# Substitutions in an antibody Fv directed at an Hsp90 ATPase activator homologue

The target is the Activator of Hsp90 ATPase homologue 1/2-like C-terminal domain-containing protein from Pseudomonadota.

Target sequence: MLTQPSLTLARRLKAPASKVFEAWTDPTKIVQWFGPGHTIGDSVKADMDVRVGGHFKINFSTDDGQSHQVGGKYLEVTPYQRLVFSWAWHSTPERVSQVTVVLREEGDVTLLTLTHDKFFDEAARDGHKRGWTGTLDKLEKFFA

Starting Fv, numbered sequentially along each chain: VH: QITLKESGPTLVKPTQTLTLTCTVSGFSLTYFSVHWIRQPPGKALEWLGVIEVSGDTKYNAAFMSRLTITKDNSKNQVVLTMNNMDPVDTATYYCARQSLFFQIFAYWGQGTLVTVSS VL: DIQMTQSPSSLSASVGDRVTITCKASQDISYKLAWYQQKPGKAPKLLIYDAYNRMTGVPDRFSGSGYGTDFTFTISSLQPEDIATYFCQQESGGIFTFGQGTKLEIK

A model of the two together, with the target as the first chain:
């Protein structure tokens, strides 16, 4: 059985799990830190209905002249512990992948583990690894 | 300001090894992959290979036996090494930054013409 | 490897003309196709990605269409500054290939 490409990244964040979860689920917070690579800072816009079956959409622009829109549906919302949502770019809506965010408190920090799987191909996986690396570095800075 | 700039010899003799350096500015090699692409005079662009943010590489099968791409993130440099040069390898050599999510190139170096002749 | 076949190889047109260039992929590439403009002595400039999406700052006279194997690039009203070579590009399996280009001249 062939497995679809996936990636896993982890960060230890200087915040309780409730605050980390809020950073992912409150649109006024997510726009402050979200953004891969050289995202233009004030270009991030988010519309989110954070409940099982609810939809989200994030718009942002990058310094290479591209505009991006990504959206999906929440599959699991377990406060302060776990968030699962589908993920597809507006330009390729048939290419649906899945993101799982798991939070575990470890003393005075929260371990965030992000798994993004069900990628169409390895190129998509590699591109999202590049994007999530920069985005999660910003999240870490947001709590520093 | 995002820039890429190729540097190295412009003339090599057949059988010699070509080494070209791409120096990047305005972005980090920890977040973007860089590709090498060449264009023989009057001909189509030919993709040579890529070095990913992880350091992993992928090469065009036609060149992979004599091609190595390396990088140094702290020096903002990506280095192309191509062994056993031949006159048919005469081309303008470009480095280019791949878009984060798409398989496209918005930023290119100006290119450097490498002539292979005796 | 996927081959990209571009036509015509050269084209001469008048200012104001509608110009159409085609690119055919040897296999289905969905809409993962890009169009570039290259002027003599310059690096390529990316105009369109994912078959239809214009890069920021690219005039709306440039457009693209297609899906699967057959793709079209159109300049709706040719301008003098559009003299260049135009080519398509795709990626499959981590391997990038380019069309051979269409040289566009103003008559």
């Amino acid at each position: 059985m062939l497995t679809q490409p996936s990636l896993t990244l982890a960060r230890r964040l200087k915040a309780p799990a409730s605050k980390v979860f809020e950073a992912w689920t409150d649109p006024t917070k997510i726009v402050q830190w979200f953004g891969p690579g050289h995202t233009i800072g004030d270009s991030v816009k988010a519309d989110m209905d954070v409940r099982v079956g609810g939809h989200f959409k994030i718009n942002f622009s990058t310094d290479d002249g591209q505009s991006h829109q990504v959206g999906g549906k929440y599959l699991e919302v377990t406060p302060y512990q776990r968030l699962v949502f589908s993920w597809a770019w507006h330009s390729t809506p048939e290419r649906v992948s899945q993101v799982t965010v798991v939070l575990r408190e470890e003393g005075d920090v929260t371990l965030l583990t992000l798994t993004h799987d069900k990628f169409f191909d390895e190129a998509a996986r590699d591109g999202h690894k590049r994007g999530w690396t920069g985005t999660l570095d910003k999240l870490e800075k947001f709590f520093a | 300001q995002i820039t890429l700039k190729e540097s190295g010899p412009t003339l090599v003799k057949p059988t010699q090894t070509l080494t070209l350096t791409c120096t990047v500015s305005g972005f980090s090699l920890t977040y973007f992959s860089v590709h090498w692409i060449r264009q023989p005079p009057g001909k189509a662009l030919e993709w040579l290979g890529v070095i990913e943010v992880s350091g992993d590489t992928k090469y065009n099968a036609a060149f992979m036996s004599r091609l190595t791409i390396t990088k140094d993130n702290s020096k903002n440099q990506v280095v192309l090494t191509m062994n056993n040069m031949d006159p048919v390898d005469t081309a303008t050599y470009y480095c280019a930054r791949q878009s984060l999510f798409f398989q496209i190139f918005a930023y290119w170096g100006q290119g450097t013409l490498v002539t292979v002749s005796s | 490897d996927i081959q990209m076949t571009q036509s015509p190889s050269s084209l001469s047109a008048s200012v104001g003309d509608r110009v159409t260039i085609t690119c055919k992929a040897s296999q289905d590439i969905s809409y993962k196709l890009a169009w570039y403009q290259q002027k003599p002595g310059k690096a390529p400039k990316l105009l369109i990605y994912d078959a239809y999406n214009r890069m920021t700052g690219v005039p709306d006279r440039f457009s693209g269409s297609g899906y699967g194997t057959d793709f079209t690039f159109t300049i709706s009203s040719l301008q003098p500054e559009d003299i260049a070579t135009y080519f398509c590009q795709q990626e499959s399996g981590g391997i990038f290939t380019f069309g051979q280009g269409t040289k566009l001249e103003i008559k």

All structures and binding outcomes here are computational predictions, and none has been measured.

## Step 1: VH Q103E

With VH Q103E, the binder is predicted to bind the target about as tightly as before. Glutamate rests against target Ala123 as glutamine does, and its charge finds no partner. The starting Fv remains the working design.

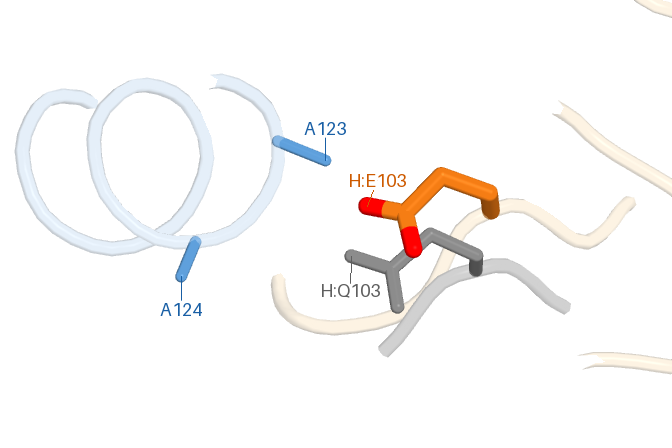
VH Q103E beside target Ala123 and Ala124, with the old side chain gray, the new one orange and target residues blue. Only one of the repeated predictions is pictured each time, with dashes for its possible hydrogen bonds; a bond that most other predictions lack is treated as absent in the text.

## Step 2: VH L100H

In the VH L100H variant, predicted binding is stronger than in the working design. Histidine keeps leucine's contacts with target Pro36 and Arg130 and adds a hydrogen bond to the backbone of target Gly37. A leucine side chain cannot form this bond, which may explain the gain. The substitution is carried forward.

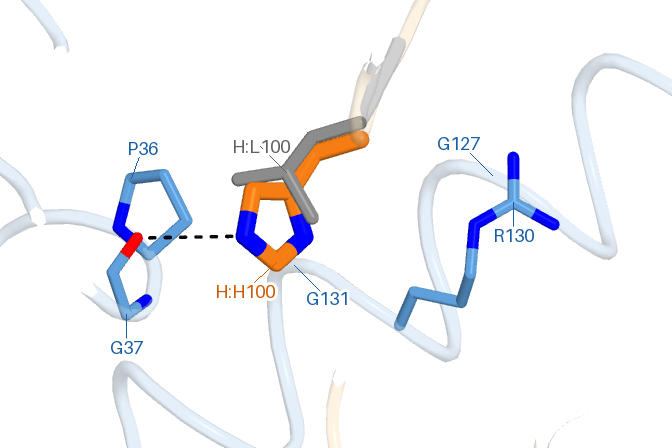
VH L100H with target Pro36, Gly37 and Arg130.

## Step 3: VH F101H

In this binder, VH F101H reduces predicted binding. Phenylalanine sits among target Pro36, Phe60, Trp89, His128 and Gly131, whereas histidine engages only His68 and Trp89. This largely aromatic pocket probably prefers the larger, nonpolar ring, and VH Phe101 stays.

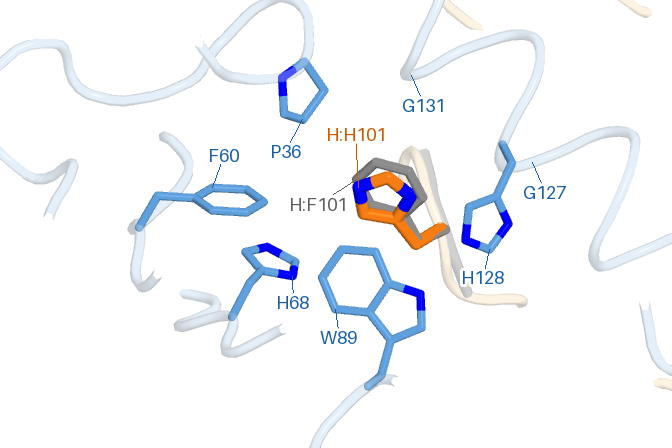
VH F101H among target Phe60, His68, Trp89 and His128.

## Step 4: VH S54D

With VH S54D, the binder is expected to hold the target more tightly. Serine at this CDR-H2 position has no steady contact, but aspartate forms a salt bridge with Lys129 on a target helix. The charge pair is the likely source of the improvement, and VH Asp54 joins the working design.

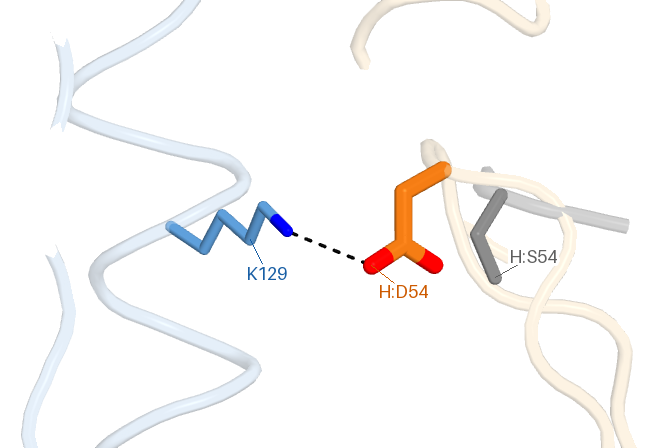
VH S54D beside target Lys129.

## Step 5: VH S99F and VL D50L

In the VH S99F, VL D50L variant, computed binding is far weaker than in the working design. VH Phe99 meets target Asp64 and His68 but gives up the hydrogen bonds to target Gln66 and Arg130. VL Leu50 contacts target Thr92, where aspartate only grazes Ser91. VH Phe101 also loses target Phe60, suggesting that added bulk shifts CDR-H3, although neither substitution is tested alone. Both are dropped.

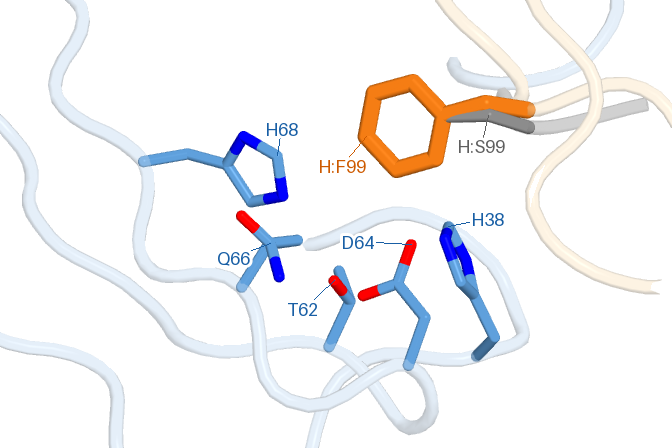
VH S99F with target Asp64, Gln66 and His68.

## Step 6: VH Y31N

In this binder, VH Y31N sharply reduces modelled binding. The CDR-H1 tyrosine lies across target Gly37, Thr133 and Gly134 and hydrogen-bonds to Asp137. Asparagine seems too short to cover this patch, making only glancing contact with target Arg130. The tyrosine is retained.

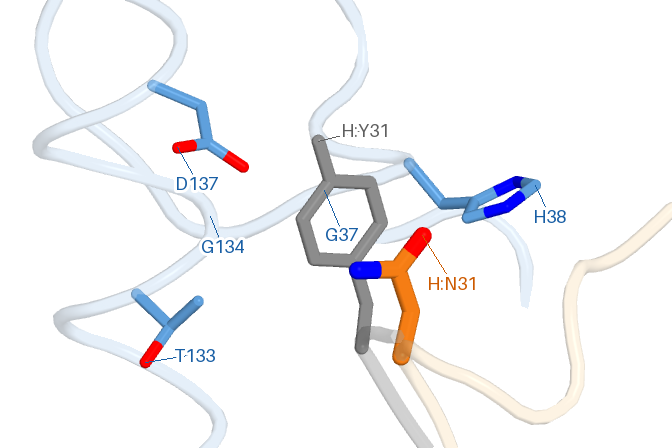
VH Y31N with target Gly37, Thr133, Gly134 and Asp137.

## Step 7: VH S33A and VH I104H

With VH S33A and I104H, the binder is predicted to bind more tightly. VH position 33 only brushes target Arg130 before and after, and VH His104 loses isoleucine's marginal contact with target Gln66. Elsewhere, VL Ser30 gains a hydrogen bond to target Arg95, and VL Tyr49 and Thr56 replace VH Ser99 in bonding to Gln66. The substituted residues' own contacts do not explain the gain, which may be indirect. Both are carried forward.

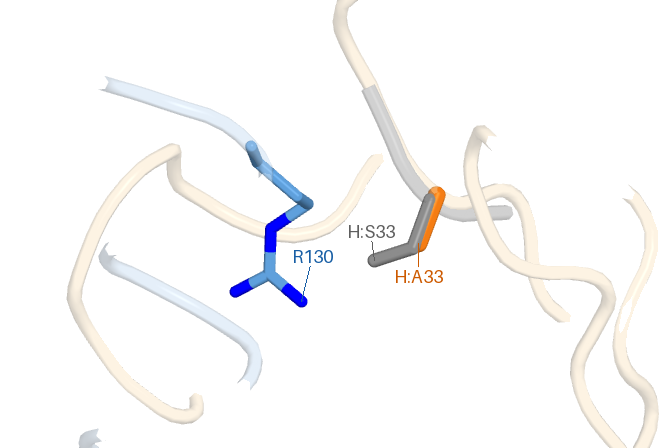
VH S33A near target Arg130.

## Step 8: VH A33W and VH Q98W

In the VH A33W, Q98W variant, predicted binding is far weaker, and the complex cannot be modelled reliably. Both original residues lie near target Arg130, so two indole rings may overcrowd the site, though this is conjecture. The working design is unchanged.

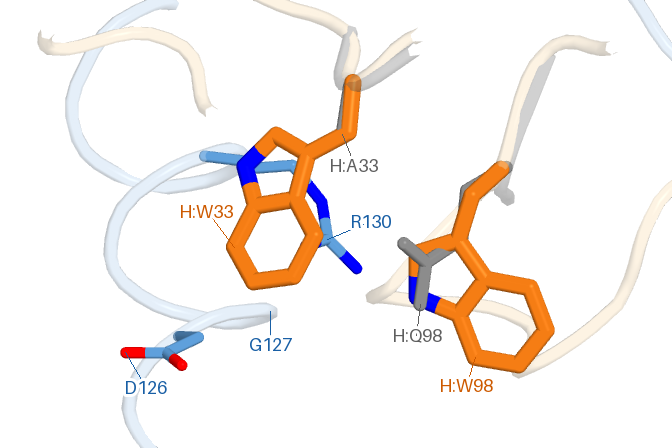
VH Q98W and A33W, laid onto the earlier design's pose, near target Asp126, Gly127 and Arg130.

## Step 9: VL T56Y

In this binder, VL T56Y does not appreciably alter computed binding. The CDR-L2 threonine hydrogen-bonds to target Gln66 and the Gly65 backbone. Tyrosine leans on Gly65 and bonds to Gln66 through its own backbone, apparently an even trade. Threonine stays.

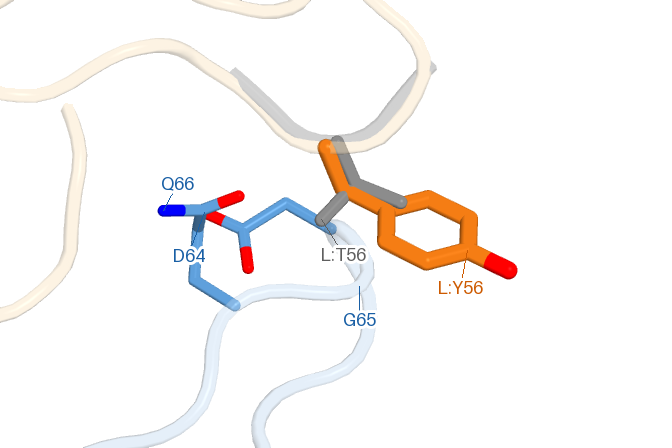
VL T56Y beside target Asp64, Gly65 and Gln66.

## Step 10: VH F102Q

With VH F102Q, the binder is expected to bind about as tightly. Phenylalanine only skims target His68 and Arg130, while glutamine hydrogen-bonds to target Gln66. Loss of the contact between VH Gln98 and Arg130 may offset that bond. The substitution is not adopted.

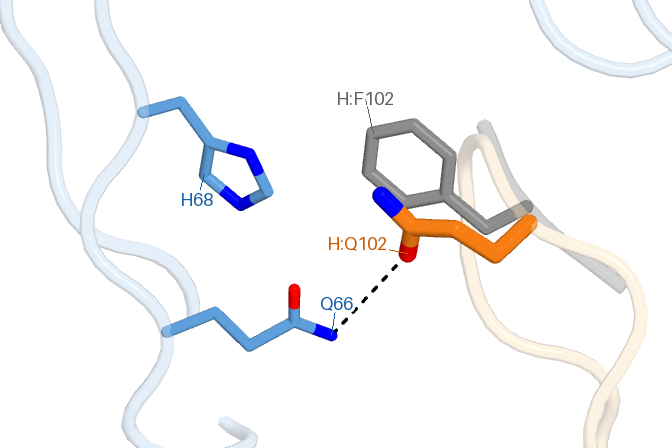
VH F102Q with target Gln66 and His68.

## Step 11: VH Q98R and VL Y31N

In the VH Q98R, VL Y31N variant, modelled binding is much weaker than in the working design. VH Arg98 puts a positive charge next to target Arg130, replacing a neutral contact. VL Asn31 exchanges tyrosine's packing against target Thr92 and Arg95 for a hydrogen bond to the Ser91 backbone. Repulsion and lost packing could each contribute, and neither substitution is kept.

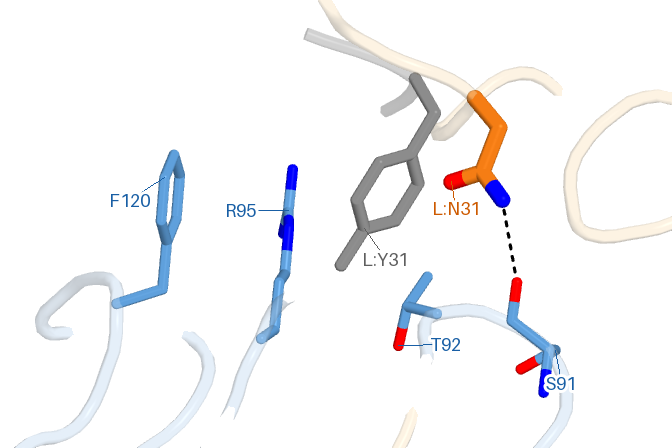
VL Y31N with target Ser91, Thr92 and Arg95.

## Step 12: VH R97Y, VL S30D and VL R54N

In this binder, VH R97Y, VL S30D and VL R54N together reduce predicted binding. VH Tyr97 forfeits arginine's salt bridge to target Asp63, while VL Asp30 converts a hydrogen bond with target Arg95 into a salt bridge. VL position 54 remains peripheral. The lost bridge may outweigh the new one, but the effects cannot be separated. All three are discarded.

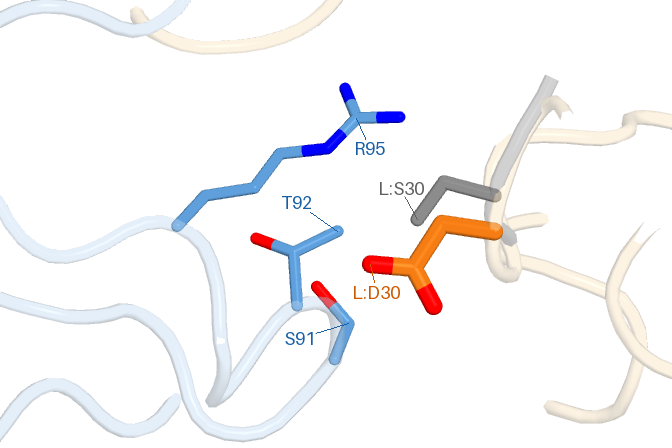
VL S30D near target Ser91, Thr92 and Arg95, with the old binder laid onto the new pose.

## Step 13: VH F101L and VL T56S

With VH F101L and VL T56S, the binder is predicted to bind far less tightly. Of the target residues surrounding phenylalanine, leucine retains only Trp89. VL Ser56 still touches target Gly65 but lacks threonine's hydrogen bonds. An underfilled pocket would agree with step 3, though the VL change may add to the loss. The working design stands.

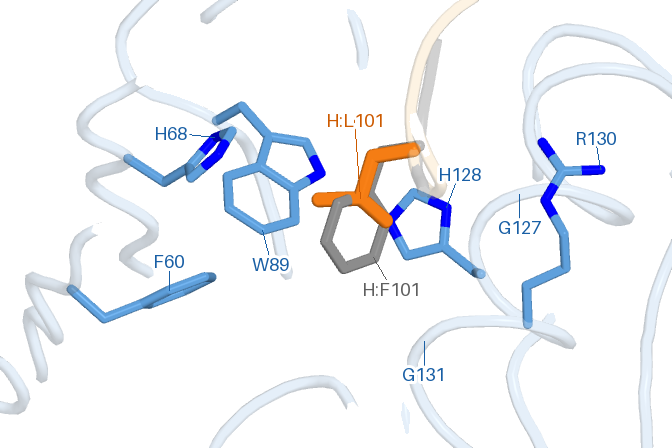
VH F101L among target Phe60, Trp89, His128 and Gly131.

## Step 14: VH Y31H and VL Y49P

In the VH Y31H, VL Y49P variant, computed binding is far weaker. VH His31 preserves the hydrogen bond to target Asp137 but no longer reaches Gly37. In the framework, VL Pro49 contacts target Gln66 without tyrosine's hydrogen bond and may distort the backbone leading into CDR-L2. Either could be responsible, and both tyrosines stay.

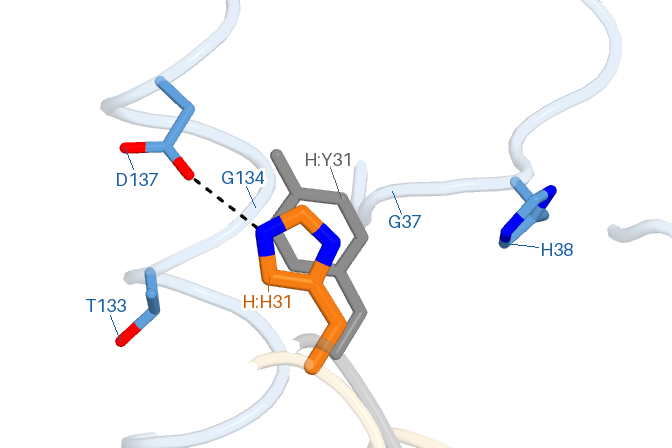
VH Y31H with target Gly37, Thr133, Gly134 and Asp137.

## Step 15: VH Q98E, VH S99Q and VH F101L

In this binder, VH Q98E, S99Q and F101L greatly reduce predicted binding, leaving no trustworthy placement on the target. The original residues hold target Arg130 and fill the aromatic pocket. Leucine at VH 101 also features in the weaker variant of step 13, but its share here is unknown. None is carried forward.

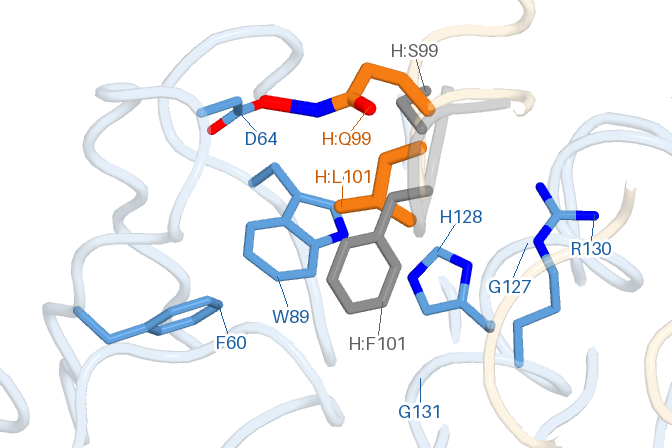
VH F101L and S99Q with target Phe60, Asp64, Trp89 and Arg130.

## Step 16: VH S28Q, VL S30F and VL Y31D

With VH S28Q, VL S30F and VL Y31D, the binder is expected to bind more tightly. In CDR-L1, Phe30 trades serine's hydrogen bond to target Arg95 for packing against target Phe120. VL Asp31 takes up Arg95 in a salt bridge, replacing tyrosine's contacts with it and Thr92. VH Gln28 keeps the backbone hydrogen bond to target His38. The adjacent aromatic and charge pairings plausibly help, although no substitution is isolated. All three are kept.

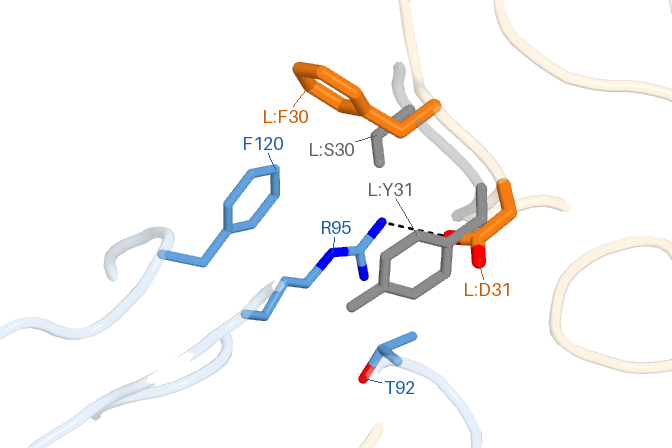
VL Y31D and S30F with target Thr92, Arg95 and Phe120.

## Final design

The best design overall combines VH S28Q, S33A, S54D, L100H and I104H with VL S30F and Y31D. Its predicted binding is far stronger than that of the starting Fv, and its interface is modelled with confidence.

Final sequence: VH: QITLKESGPTLVKPTQTLTLTCTVSGFQLTYFAVHWIRQPPGKALEWLGVIEVDGDTKYNAAFMSRLTITKDNSKNQVVLTMNNMDPVDTATYYCARQSHFFQHFAYWGQGTLVTVSS VL: DIQMTQSPSSLSASVGDRVTITCKASQDIFDKLAWYQQKPGKAPKLLIYDAYNRMTGVPDRFSGSGYGTDFTFTISSLQPEDIATYFCQQESGGIFTFGQGTKLEIK

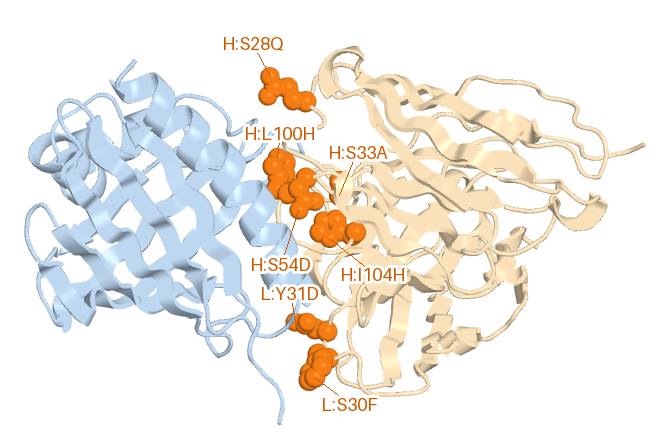
The final complex, with the target pale blue, the binder pale orange and side chains that differ from the start as orange spheres.

## What the predictions favor

The predictions favor two aromatic anchors. VH Phe101 fills the pocket around target Phe60, Trp89 and His128, and VH Tyr31 covers the target helix at Thr133, Gly134 and Asp137. Every variant that replaces either has weaker computed binding.

Around these anchors, the models favor complementary charges: acidic VH Asp54 and VL Asp31 face target Lys129 and Arg95, while basic VH Arg97 faces target Asp63. Of these, only Asp54 is tested alone. The preferred design also has a polar ring at VH 100, an aromatic residue at VL 30 beside target Phe120, and hydrogen-bonding residues at VL 49 and 56 for target Gln66. VH 102, VH 103 and VL 56 each tolerate a substitution without predicted gain.

The predictions argue against shrinking the anchors and, on the less direct evidence of combined substitutions, against bulky residues at VH 33, 98 and 99, positive charge beside target Arg130, and proline at VL 49.